A cysteine, set in a helix beside a β-strand, lay near the middle of the site on this target, a response regulator receiver domain-containing protein from Spirosoma. The binder was a nanobody, numbered here sequentially along its chain and not by an antibody scheme. All structures and binding effects below were computed, not measured.

Target sequence: MEDFTTPTVWLVDDDEDDQQFICSAFLNGDPSIHIRTLDDGEELLPALANCEQLPRLILLDINMPRQNGFETLEALRNSPAFAHLPVIMLTTSSADEDRQRSLRLGANQFMTKPLSYEQLRQMAHALSEQWALI

Starting nanobody: EVQLVESGGGLVQPGGSLRLSCAASGFTSSDSYSYWVRQAPGKGLEWVSEINKDGSIKKYPDSVKGRFTISRDNAKNTLYLQMNSLRPEDTAVYYCAKVVYDEDKYAMVYRGQGTLVTVSS

A model of the two together, with the target as the first chain:
């Protein structure tokens, strides 16, 4: 293992603005956090197969054009090597149906993207503590 | 080596204006995502503005919308924040920042040392 002291969070989201906003919220709170972005759900399994260190946490958007978050979560949970990885659905949706479907498919949590930077910073801080990302 | 240096802060009366600058060096490209944050005394960081790589998209929170304008000059690798109609609650240290990705898409934030803006009568 090359880096067993640096936990990593992966953000899978096709929206460049949301990626930047979320990454800045994590990194402005703690610049030592390791956060990696992927631009669509279909990139997740190939990236996991080629990485040297598995993520401690995956933040997964639902609405992505090539492979949506539900399809991605299902594929991840059906992969024996990666099925155990923690996944939080982090999405613009606040629909109860999306929450229930996420939990049925094996998401660890379902969270609606905050509308303000202050709320996003509070979320990033809470996740960093909950998942020991620092 | 990546460096960001803010300038243009100072003391200004309420209703006044200031223009902040952020000079960037050490980047291989001028097309990175850039933003301003501020920290008022005793408070956490507050996002103030963001601009995409070519300047076509600019965003602001309600607290500064209509008063602050972000812009960039990619030829000079410089980011600007024009602040008008300043209020005492705008008093803060202002930082420019950039999110940069490595070849494996790991994100890093570079942030300057900040420039102090004091709005007081």
């Amino acid at each position: 293992m090359e880096d067993f002291t640096t936990p990593t969070v992966w953000l899978v989201d096709d929206d460049e603005d949301d990626q930047q906003f979320i990454c800045s919220a994590f990194l402005n709170g703690d610049p030592s956090i390791h956060i990696r972005t992927l631009d669509d759900g279909e990139e997740l399994l190939p990236a996991l197969a080629n990485c040297e260190q598995l993520p401690r946490l995956i933040l997964l958007d639902i609405n992505m054009p090539r492979q949506n978050g539900f399809e991605t979560l299902e594929a991840l949970r059906n992969s024996p090597a990666f099925a155990h990885l923690p996944v939080i659905m982090l999405t613009t949706s606040s629909a109860d149906e999306d929450r229930q479907r996420s939990l049925r498919l094996g998401a660890n949590q379902f969270m609606t993207k905050p509308l303000s930077y202050e709320q996003l910073r509070q979320m990033a801080h809470a996740l960093s503590e909950q998942w020991a990302l620092i | 080596e990546v460096q960001l240096v803010e300038s243009g802060g100072g003391l200004v009366q309420p209703g006044g204006s200031l223009r902040l600058s952020c000079a960037a060096s050490g980047f291989t490209s001028s097309d990175s995502y850039s933003y301003w944050v501020r920290q008022a005394p005793g408070k956490g960081l507050e996002w103030v503005s963001e601009i995409n790589k070519d300047g076509s998209i600019k965003k602001y929170p309600d607290s500064v919308k209509g008063r602050f304008t972000i812009s960039r000059d990619n030829a000079k690798n410089t980011l600007y924040l024009q602040m008008n109609s300043l209020r005492p609650e705008d008093t803060a240290v202002y930082y420019c920042a950039k999110v940069v990705y490595d070849e494996d898409k790991y994100a890093m934030v570079y942030r300057g040392q900040g420039t102090l803006v004091t709005v007081s009568s």

In the starting model, binder CDR3 residues D104 to A107 ran along the target strand at I35 to T37. Binder Y33, Y35, W47, V99 and V109 covered the target helix from Q20 to N28, which includes the cysteine, C23. Each trial was made on the current lead and compared with it, beginning with this design.

Trial 1 made M108K in CDR3, and predicted binding was improved. The methionine had only grazed target L27, and the lysine did the same. The gains lay elsewhere: binder Y33 settled against target F21, and binder K53 met target E16 in a salt bridge. The contacts at position 108 did not explain those shifts. M108K was carried forward.

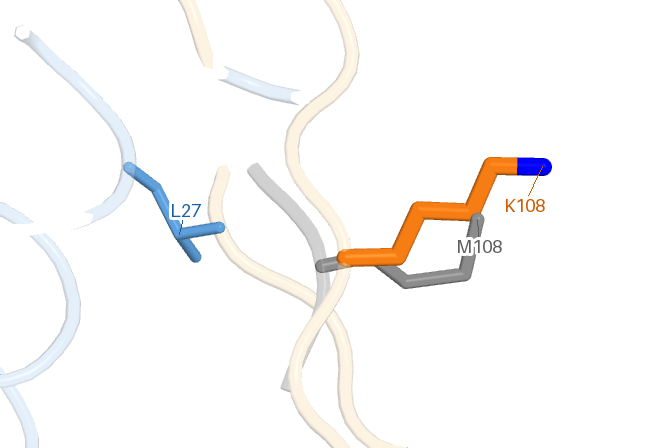
M108K beside target L27, with the old side chain in gray, the new one in orange and the target in blue. Each close-up shows one of several predicted models, with close polar atoms joined by dashes; only those that persist from model to model count as bonds in the text.

Trial 2, K105W in CDR3, was predicted to weaken binding severely. K105 had paired its backbone with that of target T37, rested against the same residue and formed a salt bridge with target D39. The tryptophan variant could not be placed reliably on the target. One possibility is that the bulky indole interfered with the strand pairing. The lysine stayed.

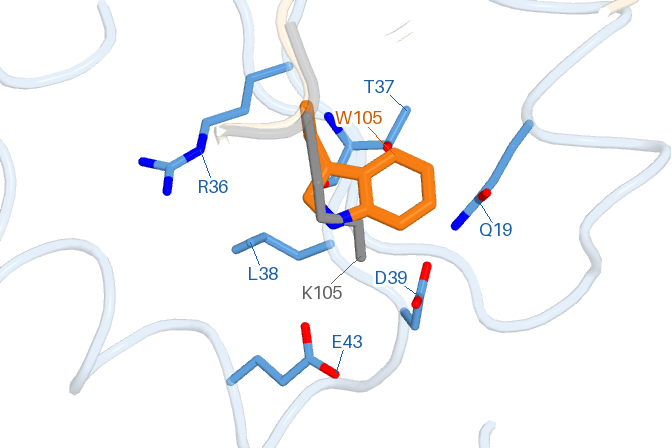
K105W laid onto the earlier design's pose, near target R36, T37 and D39.

Trial 3 introduced A107L, also in CDR3, and the variant was expected to be a much weaker binder. A107 had tucked against target C23 while its backbone hydrogen-bonded to that of target I35. No dependable complex emerged with leucine. A space suited to a methyl group probably could not take a larger side chain without parting the backbones, and the current lead kept its alanine.

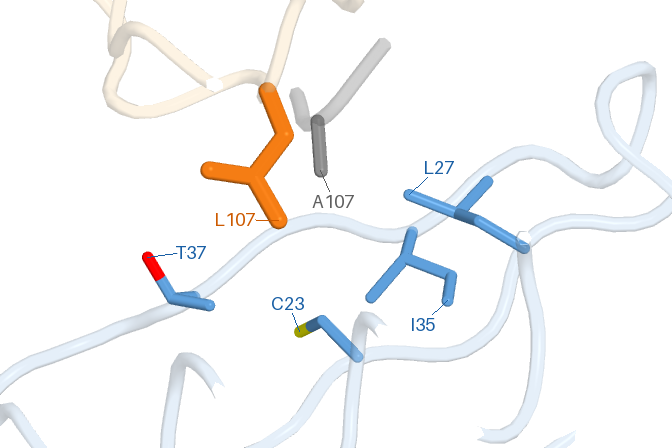
A107L among target C23, L27, I35 and T37.

In trial 4, K105N/Y106G, predicted binding was greatly reduced. Binder K105 had engaged target T37 and D39, and binder Y106 had lain against target R36, but the variant had no well-defined binding mode. Glycine removes the aromatic ring and makes the backbone more flexible, either of which could unsettle a paired strand. This trial alone could not divide the blame, and neither mutation was kept.

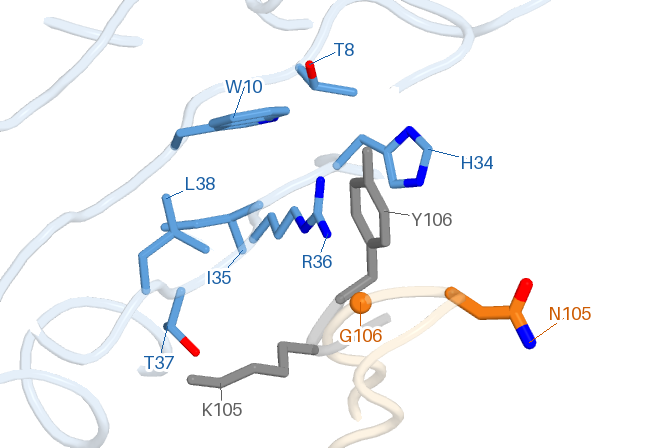
K105N/Y106G laid onto the earlier design's pose, with target T8, W10 and H34 to L38.

Trial 5 combined CDR1 and CDR3 mutations, Y33F/Y101D, and was predicted to weaken binding sharply. Binder Y33 had hydrogen-bonded to target D17 and covered D17, Q20 and F21. Binder Y101 had hydrogen-bonded to target Q20 and touched Q20 and C23. One position lost its hydroxyl, the other exchanged a ring for a short acid, and the placement of the nanobody became uncertain. Either could have been responsible, and both were dropped.

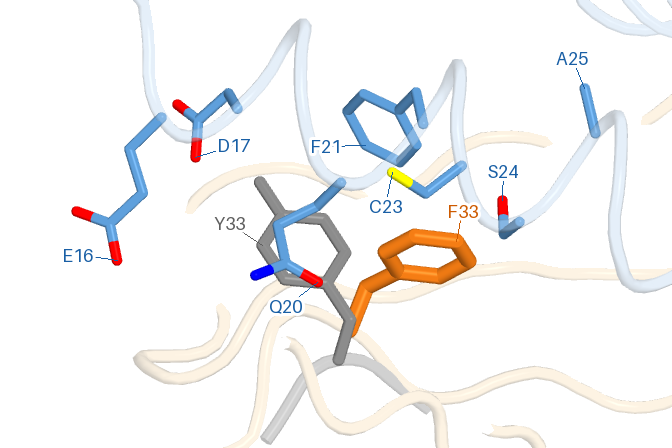
Y33F laid onto the earlier design's pose, facing target E16, D17, Q20 and F21.

Trial 6, K105N/V109T, left predicted binding essentially unchanged. Binder N105 gave up the salt bridge to target D39, but kept the backbone pairing with target T37 and also hydrogen-bonded to that backbone through its side chain. Binder T109, similar in shape to valine, still lay against target L27 and P31. The salt bridge thus looked dispensable, which pointed to Y106G as the likelier problem in trial 4. The current lead was retained.

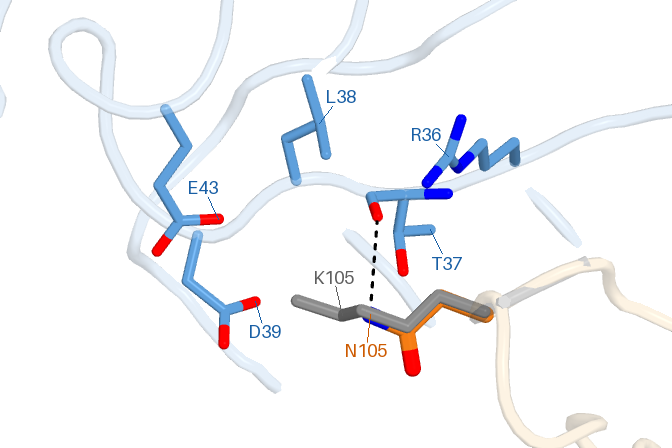
K105N alongside target R36, T37, L38, D39 and E43.

Trial 7 tested Y35L/K105D, giving what was expected to be a far weaker binder. Binder Y35, in CDR1, had reached target N28, and binder K105 had paired with target T37 and D39. No trustworthy pose remained. Aspartate would put a negative charge near target D39, while leucine might fall short of the helix, but the two effects were not separated. The pair was discarded.

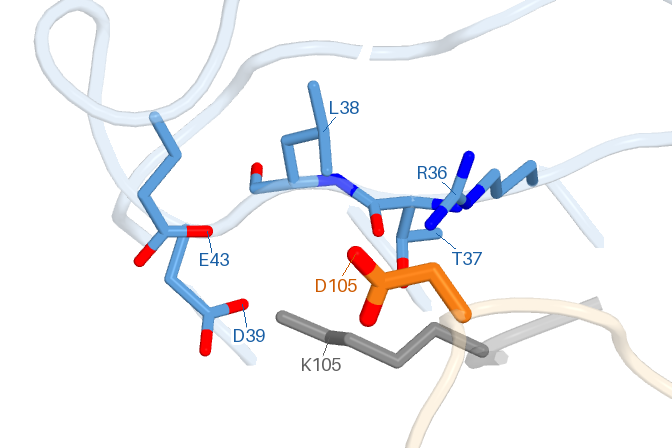
K105D laid onto the earlier design's pose, near target T37, D39 and E43.

Trial 8, S29F in CDR1, was predicted to strengthen binding. Neither serine nor phenylalanine made a lasting contact with the target. Some packing was even lost, between binder K53 and target E16 and between binder Y101 and A107 and target C23. The contacts did not account for the gain, though the ring may have influenced the shape of CDR1. S29F joined M108K in the current lead.

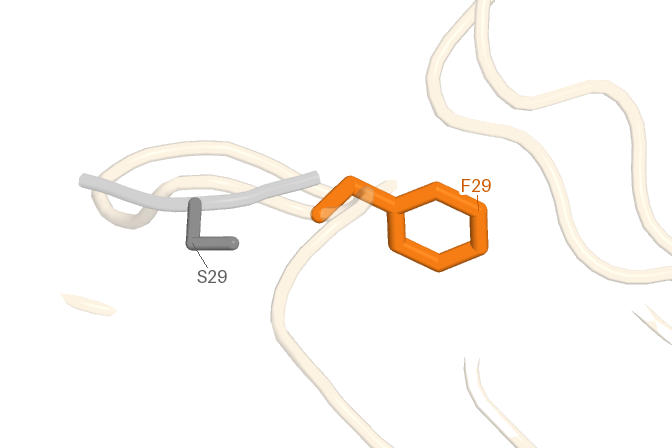
S29F with the old binder laid onto the new pose and no target residue near enough to draw.

With Y35T/A107I in trial 9, predicted binding was heavily reduced. Binder Y35 had lain over target S24 and N28 and hydrogen-bonded to the latter, while binder A107 had paired with the backbone of target I35. The variant found no convincing position. Crowding at 107 would agree with trial 3, although the shorter reach of threonine at 35 may also have mattered. Neither mutation went forward.

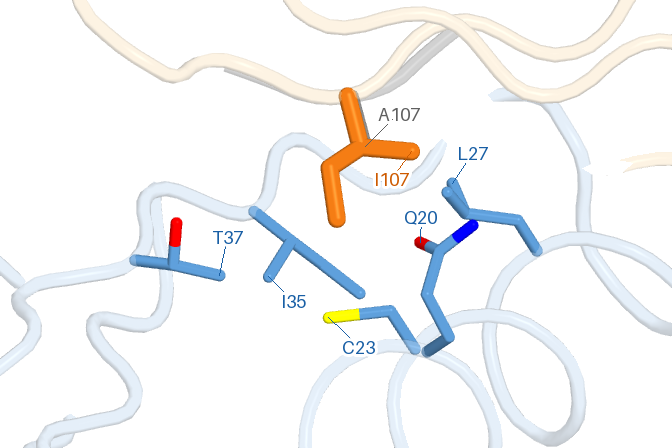
A107I surrounded by target Q20, C23, L27, I35 and T37.

Trial 10 made N52M/K105R, and the variant was expected to be a weaker binder. In CDR2, M52 packed against target D17, which the asparagine had only brushed. Binder R105 preserved the lysine's contacts with target T37 and D39 and added a hydrogen bond to the T37 backbone. Elsewhere, binder Y33 and Y101 gained contacts with target Q20, but hydrogen bonds from binder Y33 to target D17 and from binder E50 to target S24 disappeared. The rearrangement along the helix may have outweighed the local gains, and the pair was set aside.

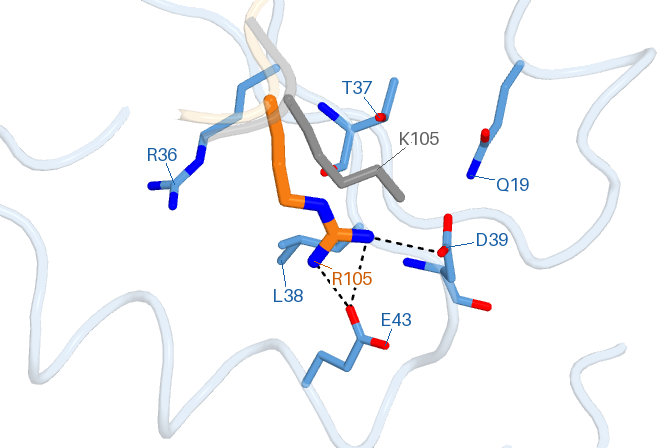
K105R next to target Q19, T37, D39 and E43.

Trial 11 took K105N by itself, and predicted binding was about the same. Once again the asparagine held the backbone pairing with target T37 and added a hydrogen bond to that backbone, while the packing against T37 and the salt bridge to target D39 were lost. This isolated mutation suggested that position 105 did not need a positive charge. The current lead stayed as it was.

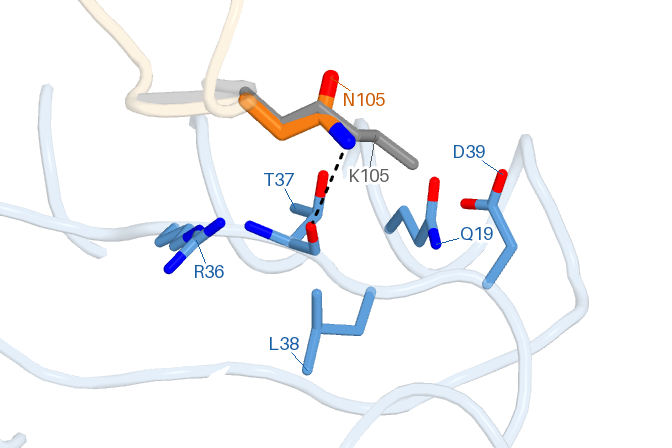
K105N with target Q19 and R36 to D39.

Trial 12, Y106T, was predicted to weaken binding greatly. The tyrosine had packed against target T8 and R36, whereas threonine only skimmed target H34, I35 and R36. Binder Y33 also lost its hold on target E16 and D17, although CDR3 gained some contacts with the helix. Threonine generally suits β-strands, so the loss probably reflected the missing broad ring more than backbone preference. Y106 remained.

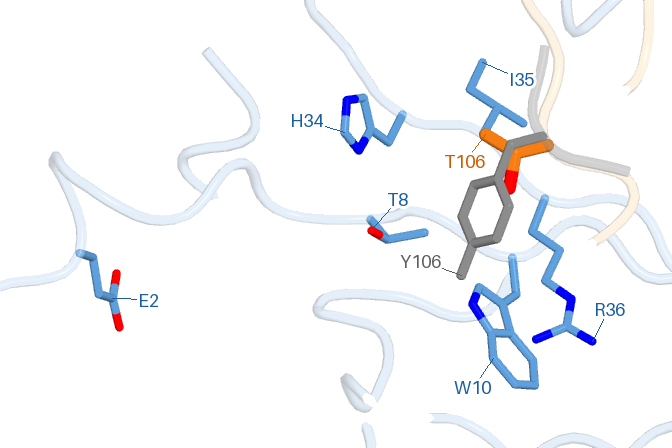
Y106T opposite target T8, W10, H34, I35 and R36.

Trial 13 paired Y35P/Y101N, and the result was expected to be a much weaker binder. Proline scarcely reached target S24 and N28, where binder Y35 had packed, and the hydrogen bond to N28 was gone. Binder N101 lacked the tyrosine's hydrogen bond to target Q20 and made only glancing contact with target T37. New packing, including binder V37 against target N28, apparently did not compensate. Proline may also have disturbed the nanobody's own strand, but neither mutation was isolated, and both were rejected.

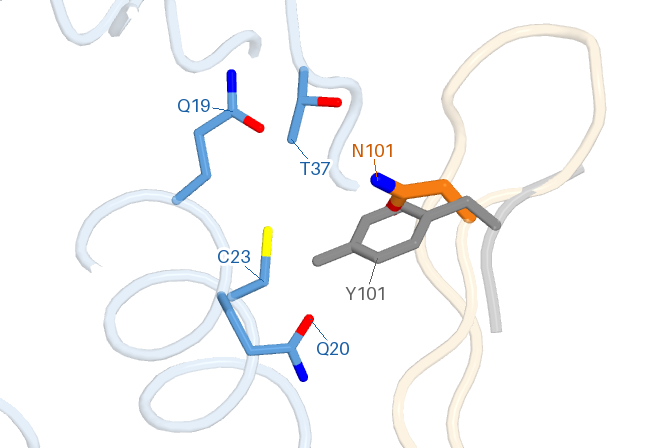
Y101N near target Q19, Q20, C23 and T37.

In trial 14, V99I/V109L in CDR3, predicted binding was greatly improved. Binder I99 kept the valine's contacts with target Q20, S24 and L27 and extended to C23. Position 109 moved its packing from target P31 to L27. Binder Y35 gained hydrogen bonds to target Q20, and binder W47 met target F21 as binder Y33 and E50 left it. Each mutation added just one carbon, plausibly filling spare room against the nonpolar part of the helix. Their separate shares were unknown, and both entered the current lead.

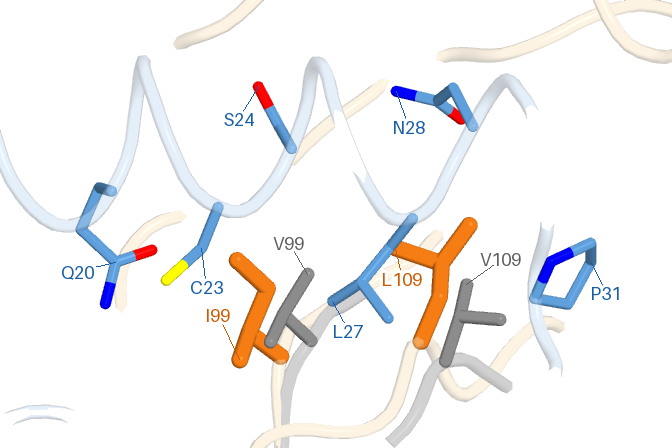
V99I/V109L facing target Q20, C23, S24, L27, N28 and P31.

Trial 15 introduced Y101M, which was predicted to weaken binding by a wide margin. Methionine rested against target T37 and could not replace the tyrosine's hydrogen bond to target Q20. Binder I99 also lost contact with Q20, and binder Y106 lost its hydrogen bond to target W10 and its packing against target I35. The tyrosine may have helped to position CDR3 between helix and strand, and it was kept.

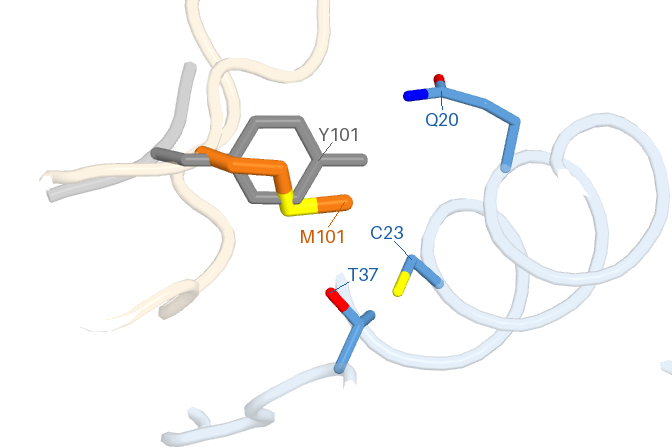
Y101M amid target Q20, C23 and T37.

Trial 16 applied K105N to the current lead, now carrying I99 and L109, and predicted binding was effectively unchanged. The backbone hydrogen bond to target T37 survived and the salt bridge to target D39 did not. As before, the main chain seemed to matter more than the charge. The mutation was not adopted.

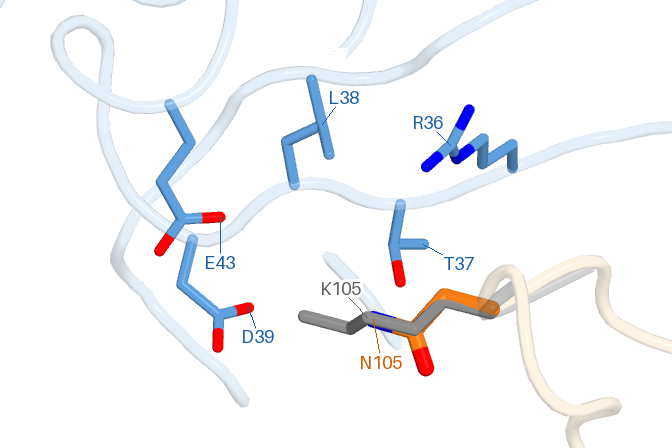
K105N beside target R36 to D39 and E43.

Trial 17, Y33R in CDR1, gave a variant expected to be a far weaker binder. Y33 had spread across target E16, D17 and Q20 and hydrogen-bonded to the backbone of D17. Arginine touched only Q20 and formed no salt bridge with either acid. Binder Y35 also lost its hydrogen bonds to target Q20, and binder W47 came away from target F21. The fit of the tyrosine apparently counted for more than a complementary charge, and Y33 stayed.

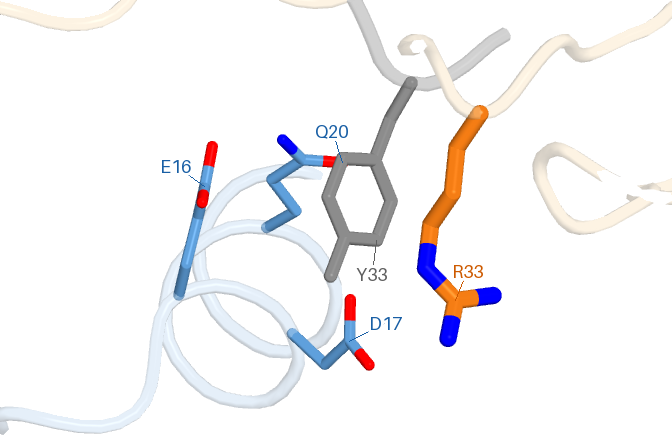
Y33R with target E16, D17 and Q20.

Trial 18 made D104N/Y106F, with no appreciable change in predicted binding. Binder N104 retained the backbone hydrogen bond to target R36. Binder F106 covered target T8, H34, I35 and R36 as tyrosine had, losing only the hydrogen bond to target W10, and binder K105 gained a salt bridge to target E43. Set beside Y106T, this suggested that the ring mattered more than its hydroxyl. Neither mutation was taken up.

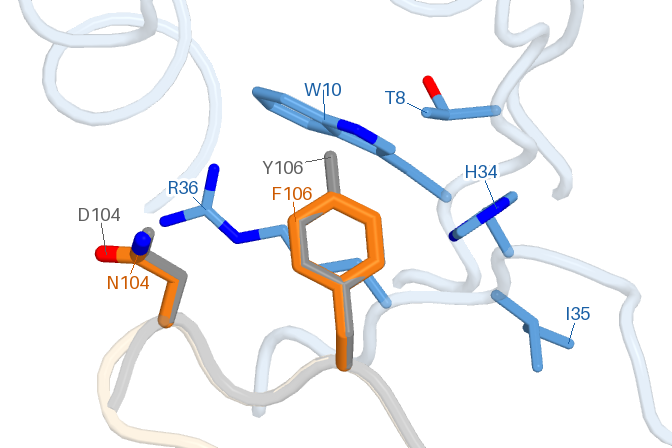
D104N/Y106F by target T8, W10, H34, I35 and R36.

The best design overall was that of trial 14, carrying S29F/V99I/M108K/V109L. It was expected to be a much stronger binder than the start, and its interface was modelled with confidence.

Final nanobody: EVQLVESGGGLVQPGGSLRLSCAASGFTFSDSYSYWVRQAPGKGLEWVSEINKDGSIKKYPDSVKGRFTISRDNAKNTLYLQMNSLRPEDTAVYYCAKIVYDEDKYAKLYRGQGTLVTVSS

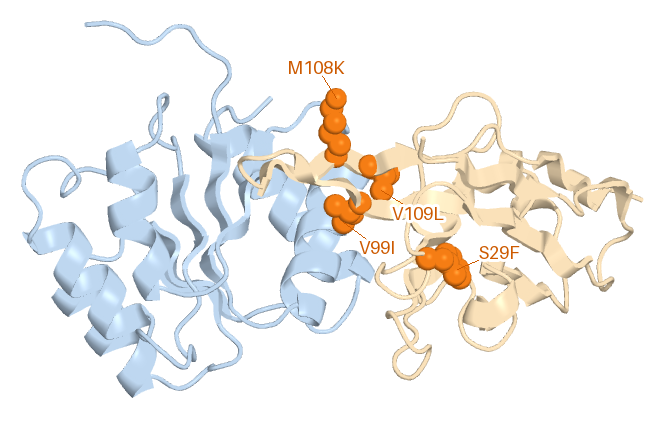
The whole final complex, with the target in pale blue, the binder in pale orange and side chains that differ from the start as orange spheres.

The predictions favored a binder that paired with the target strand while packing closely against the neighboring helix. Along the strand, binder positions 104, 105 and 107 made backbone hydrogen bonds with target I35 to T37. Position 106 did best with an aromatic ring and 107 with a small alanine, while 105 accepted lysine or asparagine. Along the helix, the models preferred tyrosines at binder 33, 35 and 101, gathered around target Q20, and the aliphatic pair I99 and L109 over the patch formed by target C23 and L27. Binder F29 and K108 were also favored, for reasons their contacts did not reveal.

The predictions argued against bulk at binder 107, tryptophan at 105, and exchanging the rings at 33, 101 or 106 for arginine, methionine or threonine, respectively. Replacements of binder Y35 also fared badly, though always alongside another mutation. Overall, they rewarded backbone pairing and snug side-chain fit more consistently than positive charges placed opposite the target's acids.